A binder for this site on an S1 RNA-binding domain-containing protein from Actinomycetes has two kinds of chemistry to satisfy. Exposed phenylalanines and aliphatic side chains offer hydrophobic packing, but beside them lie arginines and a lysine, whose positive charges are costly to cover without a partner.

Target sequence: MNGIANSSHVGGVPEEPELWAYLKSLSSGERLSGTVADVRQFGVFVALDEGPPHPVYPGVGFIAIPDLSWRRFESVAEVVEIGQRITCEFLYFDSWNGEARLSLRALEPDPFQQFADSAREGVQVDGIVTKLVPFGAFVCVAEGVEGLVHLDELALEPVETPEQVVQVGDQVRVIVLRIERDRRRLGLSRRLAPADSGRRGQVQAEGCKGDEVTE

Starting minibinder, 72 residues: SGYLNFEEVMLANYAEMAVHEYGYRNLKILEEILDVVEKVLKMYEDLGMEESEDYKEFKALEKEVKKLIAEN

Predicted starting complex, target first:
């Protein structure tokens, strides 16, 4: 997500010369170490070892929700805690907030790309239904890997809502229809897979049990 | 206030797939998709991210979904 093409003056944190000089000195992909300074519902502030204090926020570094972990979590406090020492990858200078945007998860392999390396269209995988939306059902097929079964792919007979044929927590068998690496999207079909009457006490989607949905 | 809501972006991303691959004619679903897309667009605009490729794609999707709704 690269949305800062041209301007830092619209409603942001006032420019501070020492902070801006520090932030401009950083290179994307650089590893930075620091201490978790605050944990919020929308992300994590990090006091970077080599960075100045931030005039407004508890730390010059910021980790947004998607950059904390490849795995689902219910709260940020499950991933990190205040005072924790961490090493992150520098993503970019956010001139709106005067922050170094960081990724904690970037230091780990992307599980979606790992899945995509080993899977192909047409393969059968087991999964767990994690969320229902008006146009389909999300299914976790591996730790940190989810895909969507669209309405038309949920059953042989047309359905109006996913709730007619599945519920959150169901173990389902699906066929991989589409793998879009660049967009990290996985299209799945329950309609094309063999019946879900398989082994309910034995889970093939390893790691998905730690990703239980608590909507 | 300075961050993207990952759940909303993920929903809009898959809503795009639903529209382009499945060609929904169901007005209720199209209206739900439009709501998701407009919420994400506002989030990007509030963050000053109108130049991102994601924003441009969601803006195009908004236009397409509005056309589909008007055609029903």
């Amino acid at each position: 997500m690269n949305g800062i093409a041209n301007s830092s003056h619209v409603g942001g944190v006032p420019e501070e010369p020492e902070l801006w000089a520090y932030l401009k000195s950083l290179s994307s992909g650089e590893r930075l170490s620091g201490t978790v300074a605050d944990v919020r519902q929308f992300g994590v502030f990090v006091a970077l070892d080599e960075g100045p204090p931030h005039p407004v926020y508890p730390g010059v570094g910021f980790i947004a929700i998607p950059d904390l972990s490849w795995r689902r979590f219910e709260s940020v406090a499950e991933v990190v805690e205040i005072g924790q020492r961490i090493t992150c990858e520098f993503l970019y200078f956010d001139s709106w907030n005067g922050e170094a945007r960081l990724s904690l998860r970037a230091l780990e392999p992307d599980p979606f790309q790992q899945f995509a390396d080993s899977a192909r269209e047409g393969v059968q995988v087991d999964g767990i239904v994690t969320k229902l939306v008006p146009f389909g059902a999300f299914v976790c097929v591996a730790e940190g890997v989810e895909g969507l079964v669209h309405l038309d792919e949920l059953a042989l007979e047309p359905v109006e809502t996913p709730e007619q044929v599945v519920q959150v927590g169901d173990q389902v068998r699906v066929i991989v229809l589409r793998i879009e690496r660049d967009r990290r999207r996985l299209g799945l079909s329950r309609r094309l897979a063999p019946a879900d009457s398989g082994r309910r006490g034995q889970v093939q989607a390893e790691g998905c049990k730690g990703d239980e949905v608590t909507e | 206030s300075g961050y993207l809501n990952f759940e909303e972006v993920m929903l809009a991303n898959y809503a795009e797939m639903a529209v382009h691959e499945y060609g929904y004619r169901n007005l209720k679903i199209l209206e739900e998709i439009l709501d998701v897309v407009e919420k994400v667009l506002k989030m990007y605009e509030d963050l000053g991210m109108e130049e991102s490729e994601d924003y441009k794609e969601f803006k195009a999707l908004e236009k397409e979904v509005k056309k589909l709704i008007a055609e029903n």

All structures and outcomes here are computed, and none has been measured. Each design makes one substitution in the parent, the best sequence so far, and replaces it only by ranking higher.

## Design 1: A15M

Ala15, in the binder's first helix, rests against target Phe135. With methionine there, the design ranks lower than the parent. Met15 meets the same ring, while neighbouring contacts rearrange and binder Asn13 loses a hydrogen bond to target Arg185. The extra bulk may alter how the helix sits.

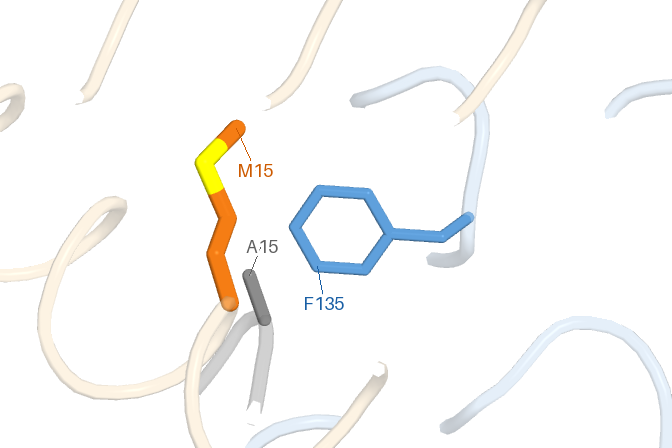
A15M beside target Phe135, with the old side chain gray, the new one orange and target residues blue. Each close-up shows one of several predicted models, with close polar atoms joined by dashes; a bond that most other predictions lack is treated as absent in the text.

## Design 2: M10D

Aspartate replaces Met10, a first-helix residue lying against target Phe138. Predicted binding is essentially unchanged, so the parent stays. Asp10 hardly reaches the ring, and binder Asn13 again loses its side-chain hydrogen bond, suggesting that neither contact is decisive.

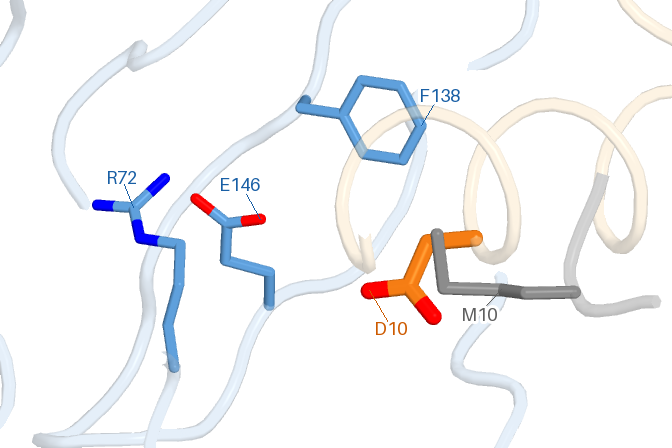
M10D with target Arg72, Phe138 and Glu146.

## Design 3: E7L

Glu7, early in the first helix, forms a salt bridge with Arg72 in a target loop. Leucine here comes out far behind in the prediction, and no reliable binding pose emerges. The likely cause is that a hydrocarbon side chain leaves the arginine without its counter-charge.

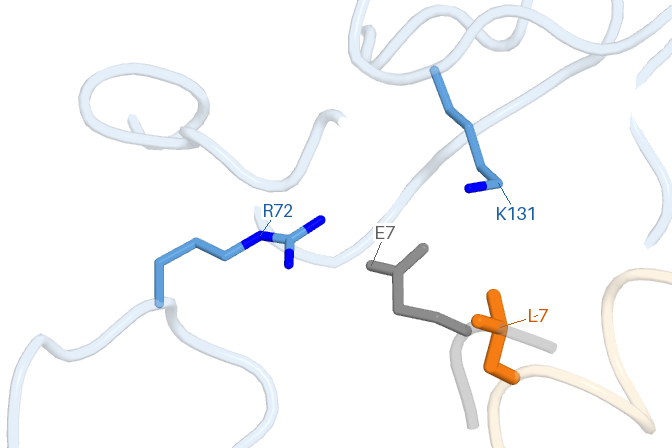
E7L with target Arg72 and Lys131.

## Design 4: M17L

Further along the helix, Met17 touches target His150, Arg178 and Arg185. The leucine variant is inferior by the score. Leu17 keeps only the Arg185 contact, so a shorter, branched side chain may fit this surface less well than flexible methionine.

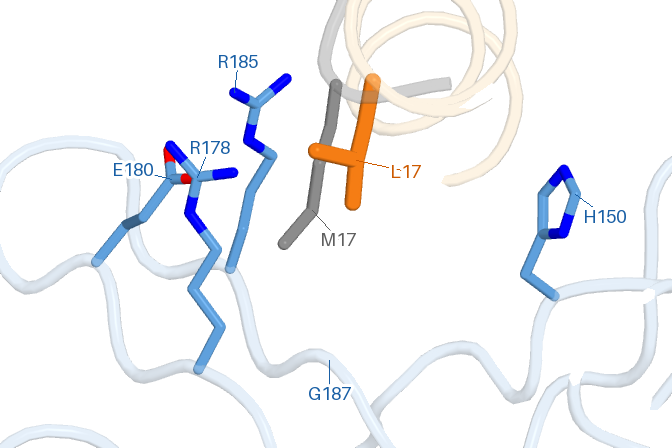
M17L with target His150, Arg178 and Arg185.

## Design 5: A15T

Binder Ala15, against target Phe135, now becomes threonine. Predicted binding is greatly reduced, and the complex cannot be modelled with confidence. Threonine branches close to the backbone and suits helices less than alanine does, so it may both crowd the ring and unsettle the helix.

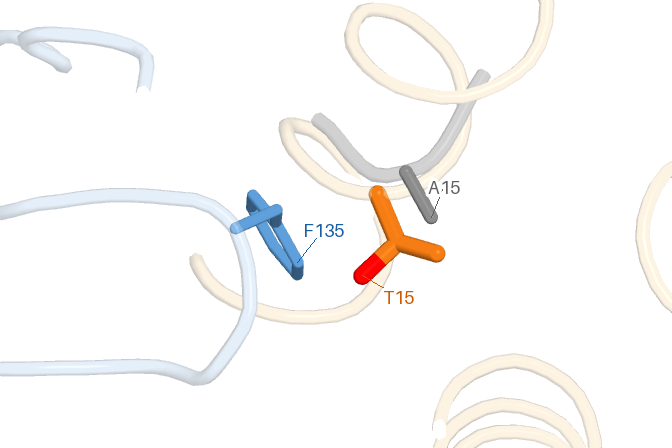
A15T beside target Phe135.

## Design 6: N13K

Asn13 in the first helix lies against target Arg185 and hydrogen-bonds to it through both side chain and backbone. With lysine, the design ranks lower. Only the backbone bond survives. Since M10D shed the side-chain bond at no evident cost, the lost packing or the positive charge beside an arginine is the likelier problem.

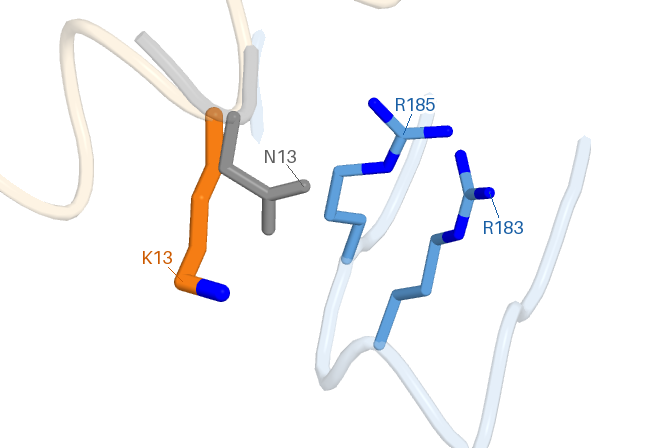
N13K with target Arg183 and Arg185.

## Design 7: E7D

This substitution shortens binder Glu7, the partner of target Arg72, by one methylene group. Predicted binding is improved, and E7D is carried forward. Asp7 makes the same salt bridge, so the contacts alone do not explain the gain. A shorter acid may give up less freedom on pairing.

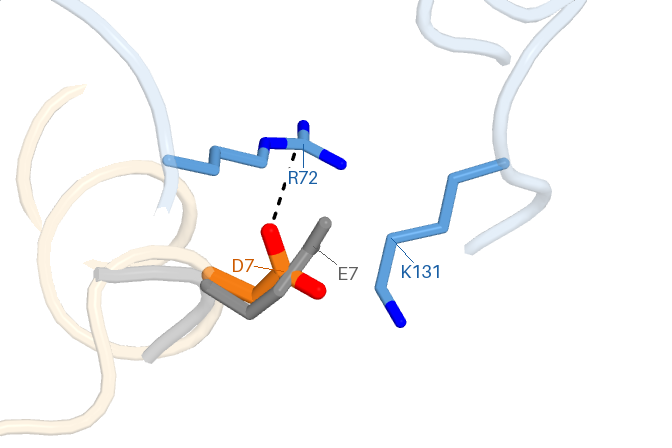
E7D with target Arg72 and Lys131, the old binder overlaid on the new pose.

## Design 8: Y14I

Tyr14, midway along the first helix, contacts target Phe138, Gly147, Leu148 and Arg185 and hydrogen-bonds to the backbone of Glu146 and Leu186. Isoleucine in its place ranks far lower, with no dependable pose. It probably cannot fill the ring's space, and it has no hydroxyl for those bonds.

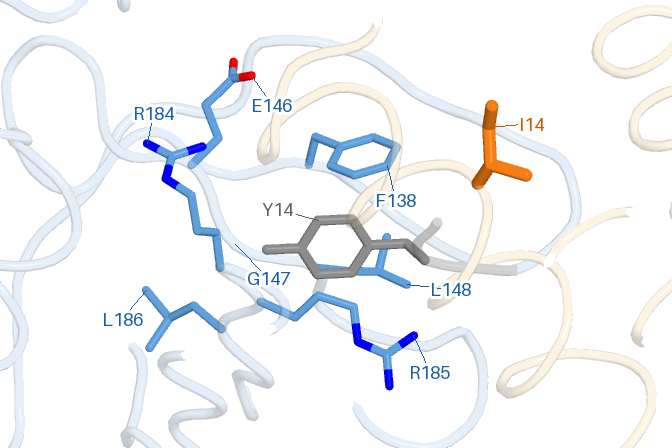
Y14I overlaid on the parent's pose, with target Phe138, Glu146, Leu148, Arg185 and Leu186.

## Design 9: E21I

Near the end of the first helix, Glu21 pairs with target Arg178 but also sits close to the like charge of Glu180. Isoleucine comes out about level and is not kept. Ile21 leans on Arg178; this packing and relief from repulsion may offset the lost salt bridge.

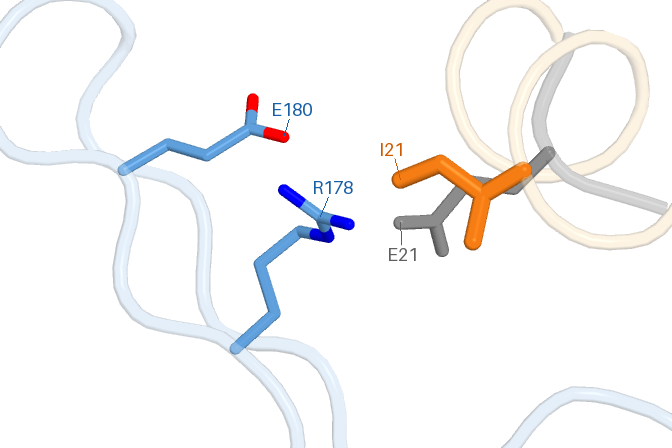
E21I with target Arg178 and Glu180.

## Design 10: M10L

In the current parent, Met10 touches target Phe138 and Glu146. Changing it to leucine leaves the ranking much the same, and methionine stays. Leu10 preserves both contacts, which, together with the aspartate result, points to a tolerant position.

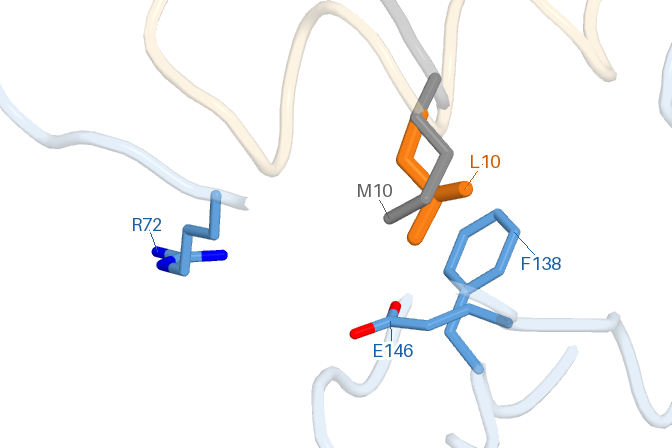
M10L with target Arg72, Phe138 and Glu146.

## Design 11: A18K

Binder Ala18, one helical turn beyond Ala15, also faces target Phe135. The lysine variant is far inferior by the score and yields no trustworthy pose. A long, charged side chain probably finds neither room nor a suitable partner against this hydrophobic loop.

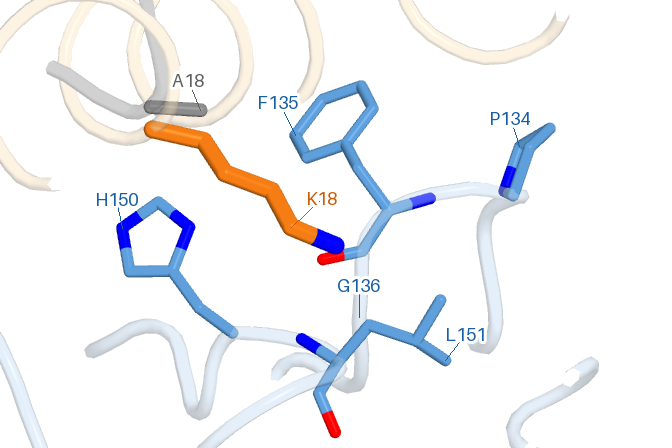
A18K overlaid on the parent's pose, with target Pro134, Phe135, His150 and Leu151.

## Design 12: E32Y

Glu32, in the binder's second helix, touches target Pro134. Tyrosine comes out ahead in the prediction, and E32Y joins E7D in the parent. Tyr32 spreads over target Val133, Pro134 and Phe135, while binder Ile29 also reaches Pro134. An aromatic face likely suits this nonpolar stretch better than a carboxylate does.

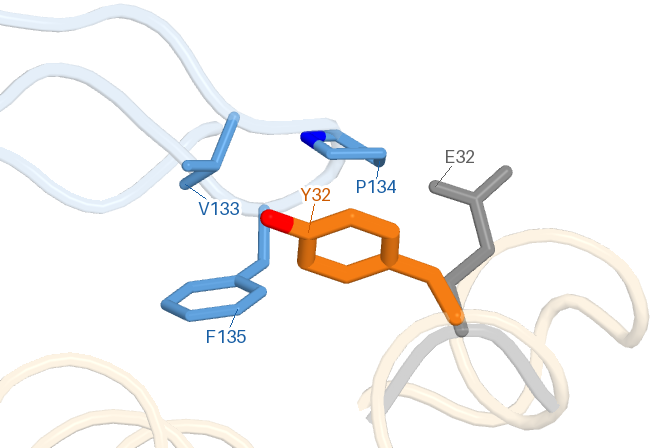
E32Y with target Val133, Pro134 and Phe135.

## Design 13: F6P

Phe6, near the start of the first helix, contacts target Ile65, Pro66 and Phe73. With proline, predicted binding is about unchanged, and the parent stands. Pro6 holds no consistent contact, so the ring's packing seems dispensable. Helices often accept proline in their first turn, which may explain why it does no evident harm.

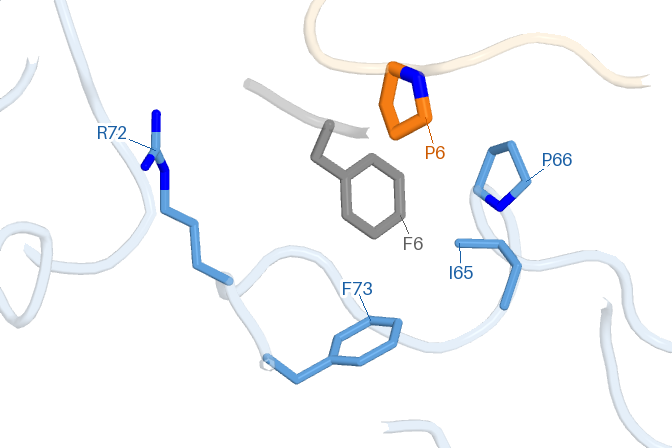
F6P with target Ile65, Pro66, Arg72 and Phe73.

## Design 14: Y14E

Glutamate replaces binder Tyr14, which sits among target Phe138, Leu148 and Arg185 and bonds to the backbone of Glu146 and Leu186. Predicted binding is sharply reduced. Glu14 still touches those side chains, but the hydrogen bonds vanish and the binder shifts. Burying a charge here probably costs more than the nearby arginine repays.

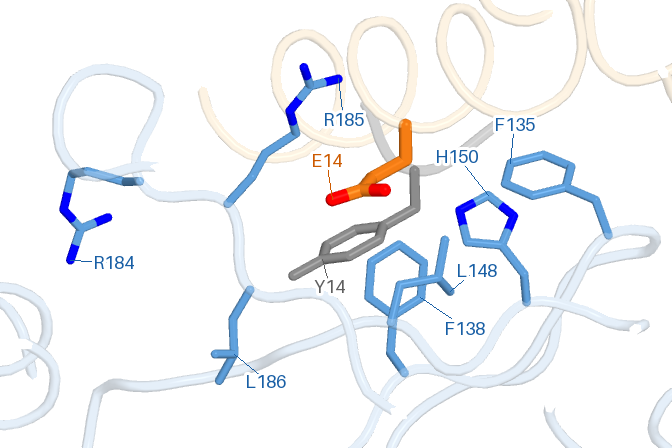
Y14E with target Phe138, Leu148, Arg185 and Leu186.

## Design 15: Y14W

The same Tyr14, with its ring packing and hydrogen bonds to the target backbone, now becomes tryptophan. This design ranks lower. Trp14 contacts target Phe138, Gly147, Leu148, Arg185 and Leu186 but makes neither bond. The penalty is milder than for isoleucine or glutamate, suggesting that an aromatic ring does much of the work and tyrosine's hydroxyl completes the fit.

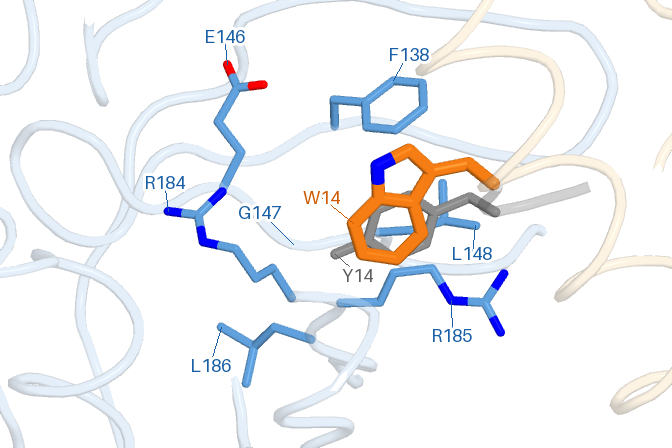
Y14W with target Phe138, Glu146, Gly147, Leu148, Arg185 and Leu186.

## Design 16: L11I

Leu11 in the first helix lies against target Lys131 and Phe138. Its isomer isoleucine is superior by the score, and L11I enters the parent. Ile11 keeps those contacts and adds target Val133 and Phe135, while binder Asp7 gains a salt bridge to Lys131. Moving the branch point appears to seat the helix more snugly.

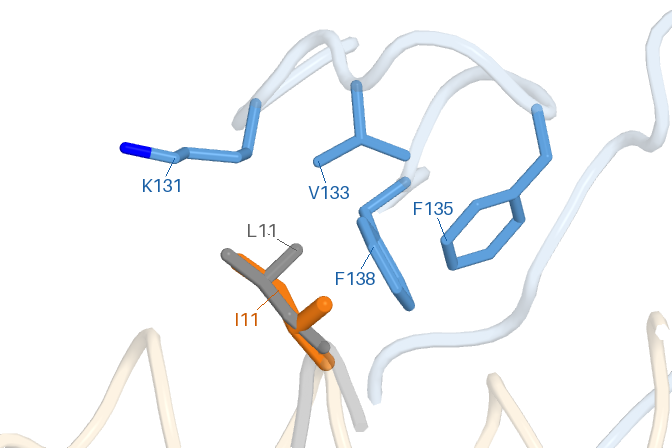
L11I with target Lys131, Val133, Phe135 and Phe138.

## Design 17: L4A

Leu4, in the binder's opening loop, touches target Ile65. Trimmed to alanine, it ranks about level with the parent, so leucine remains. Ala4 only grazes Ile65, and other contacts are exchanged, with binder Phe6 now meeting target Trp70 and Arg71. This edge of the interface seems able to rearrange at little cost.

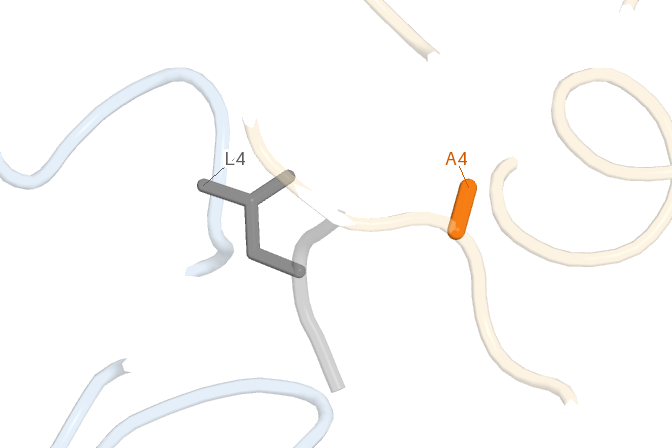
L4A, with the old binder overlaid on the new pose.

## What this target wants

The best design combines E7D, L11I and E32Y. It ranks far higher than the start, and its interface is predicted with confidence.

Final sequence: SGYLNFDEVMIANYAEMAVHEYGYRNLKILEYILDVVEKVLKMYEDLGMEESEDYKEFKALEKEVKKLIAEN

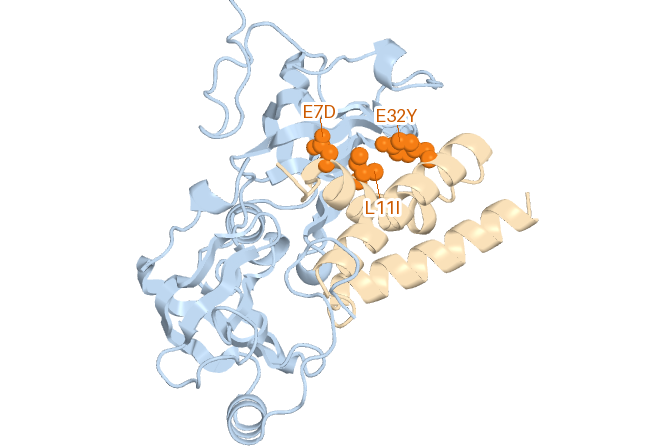
The final complex, with the target pale blue, the binder pale orange and the side chains that differ from the start as orange spheres.

The predictions favor a first helix anchored by Tyr14, whose ring lies against target Phe138 and Leu148 while its hydroxyl bonds to the target backbone. They also favor an acid at binder position 7, preferably aspartate, facing target Arg72 and Lys131. The target's hydrophobic stretch from Val133 to Phe135 is best covered by isoleucine at binder position 11 and tyrosine at 32, with small alanines kept at 15 and 18. Beside target Arg185, binder Asn13 and Met17 outrank the alternatives tried. Binder Glu16 pairs with target Arg183 and Arg185, though no substitution tests its importance.

Binder positions 4, 6, 10 and 21 accept the substitutions tried with little predicted effect, so a visible contact need not be an important one. The predictions argue against removing the charge at 7, replacing the tyrosine at 14, enlarging the alanines near target Phe135, or placing lysine at 13 beside the target's arginines.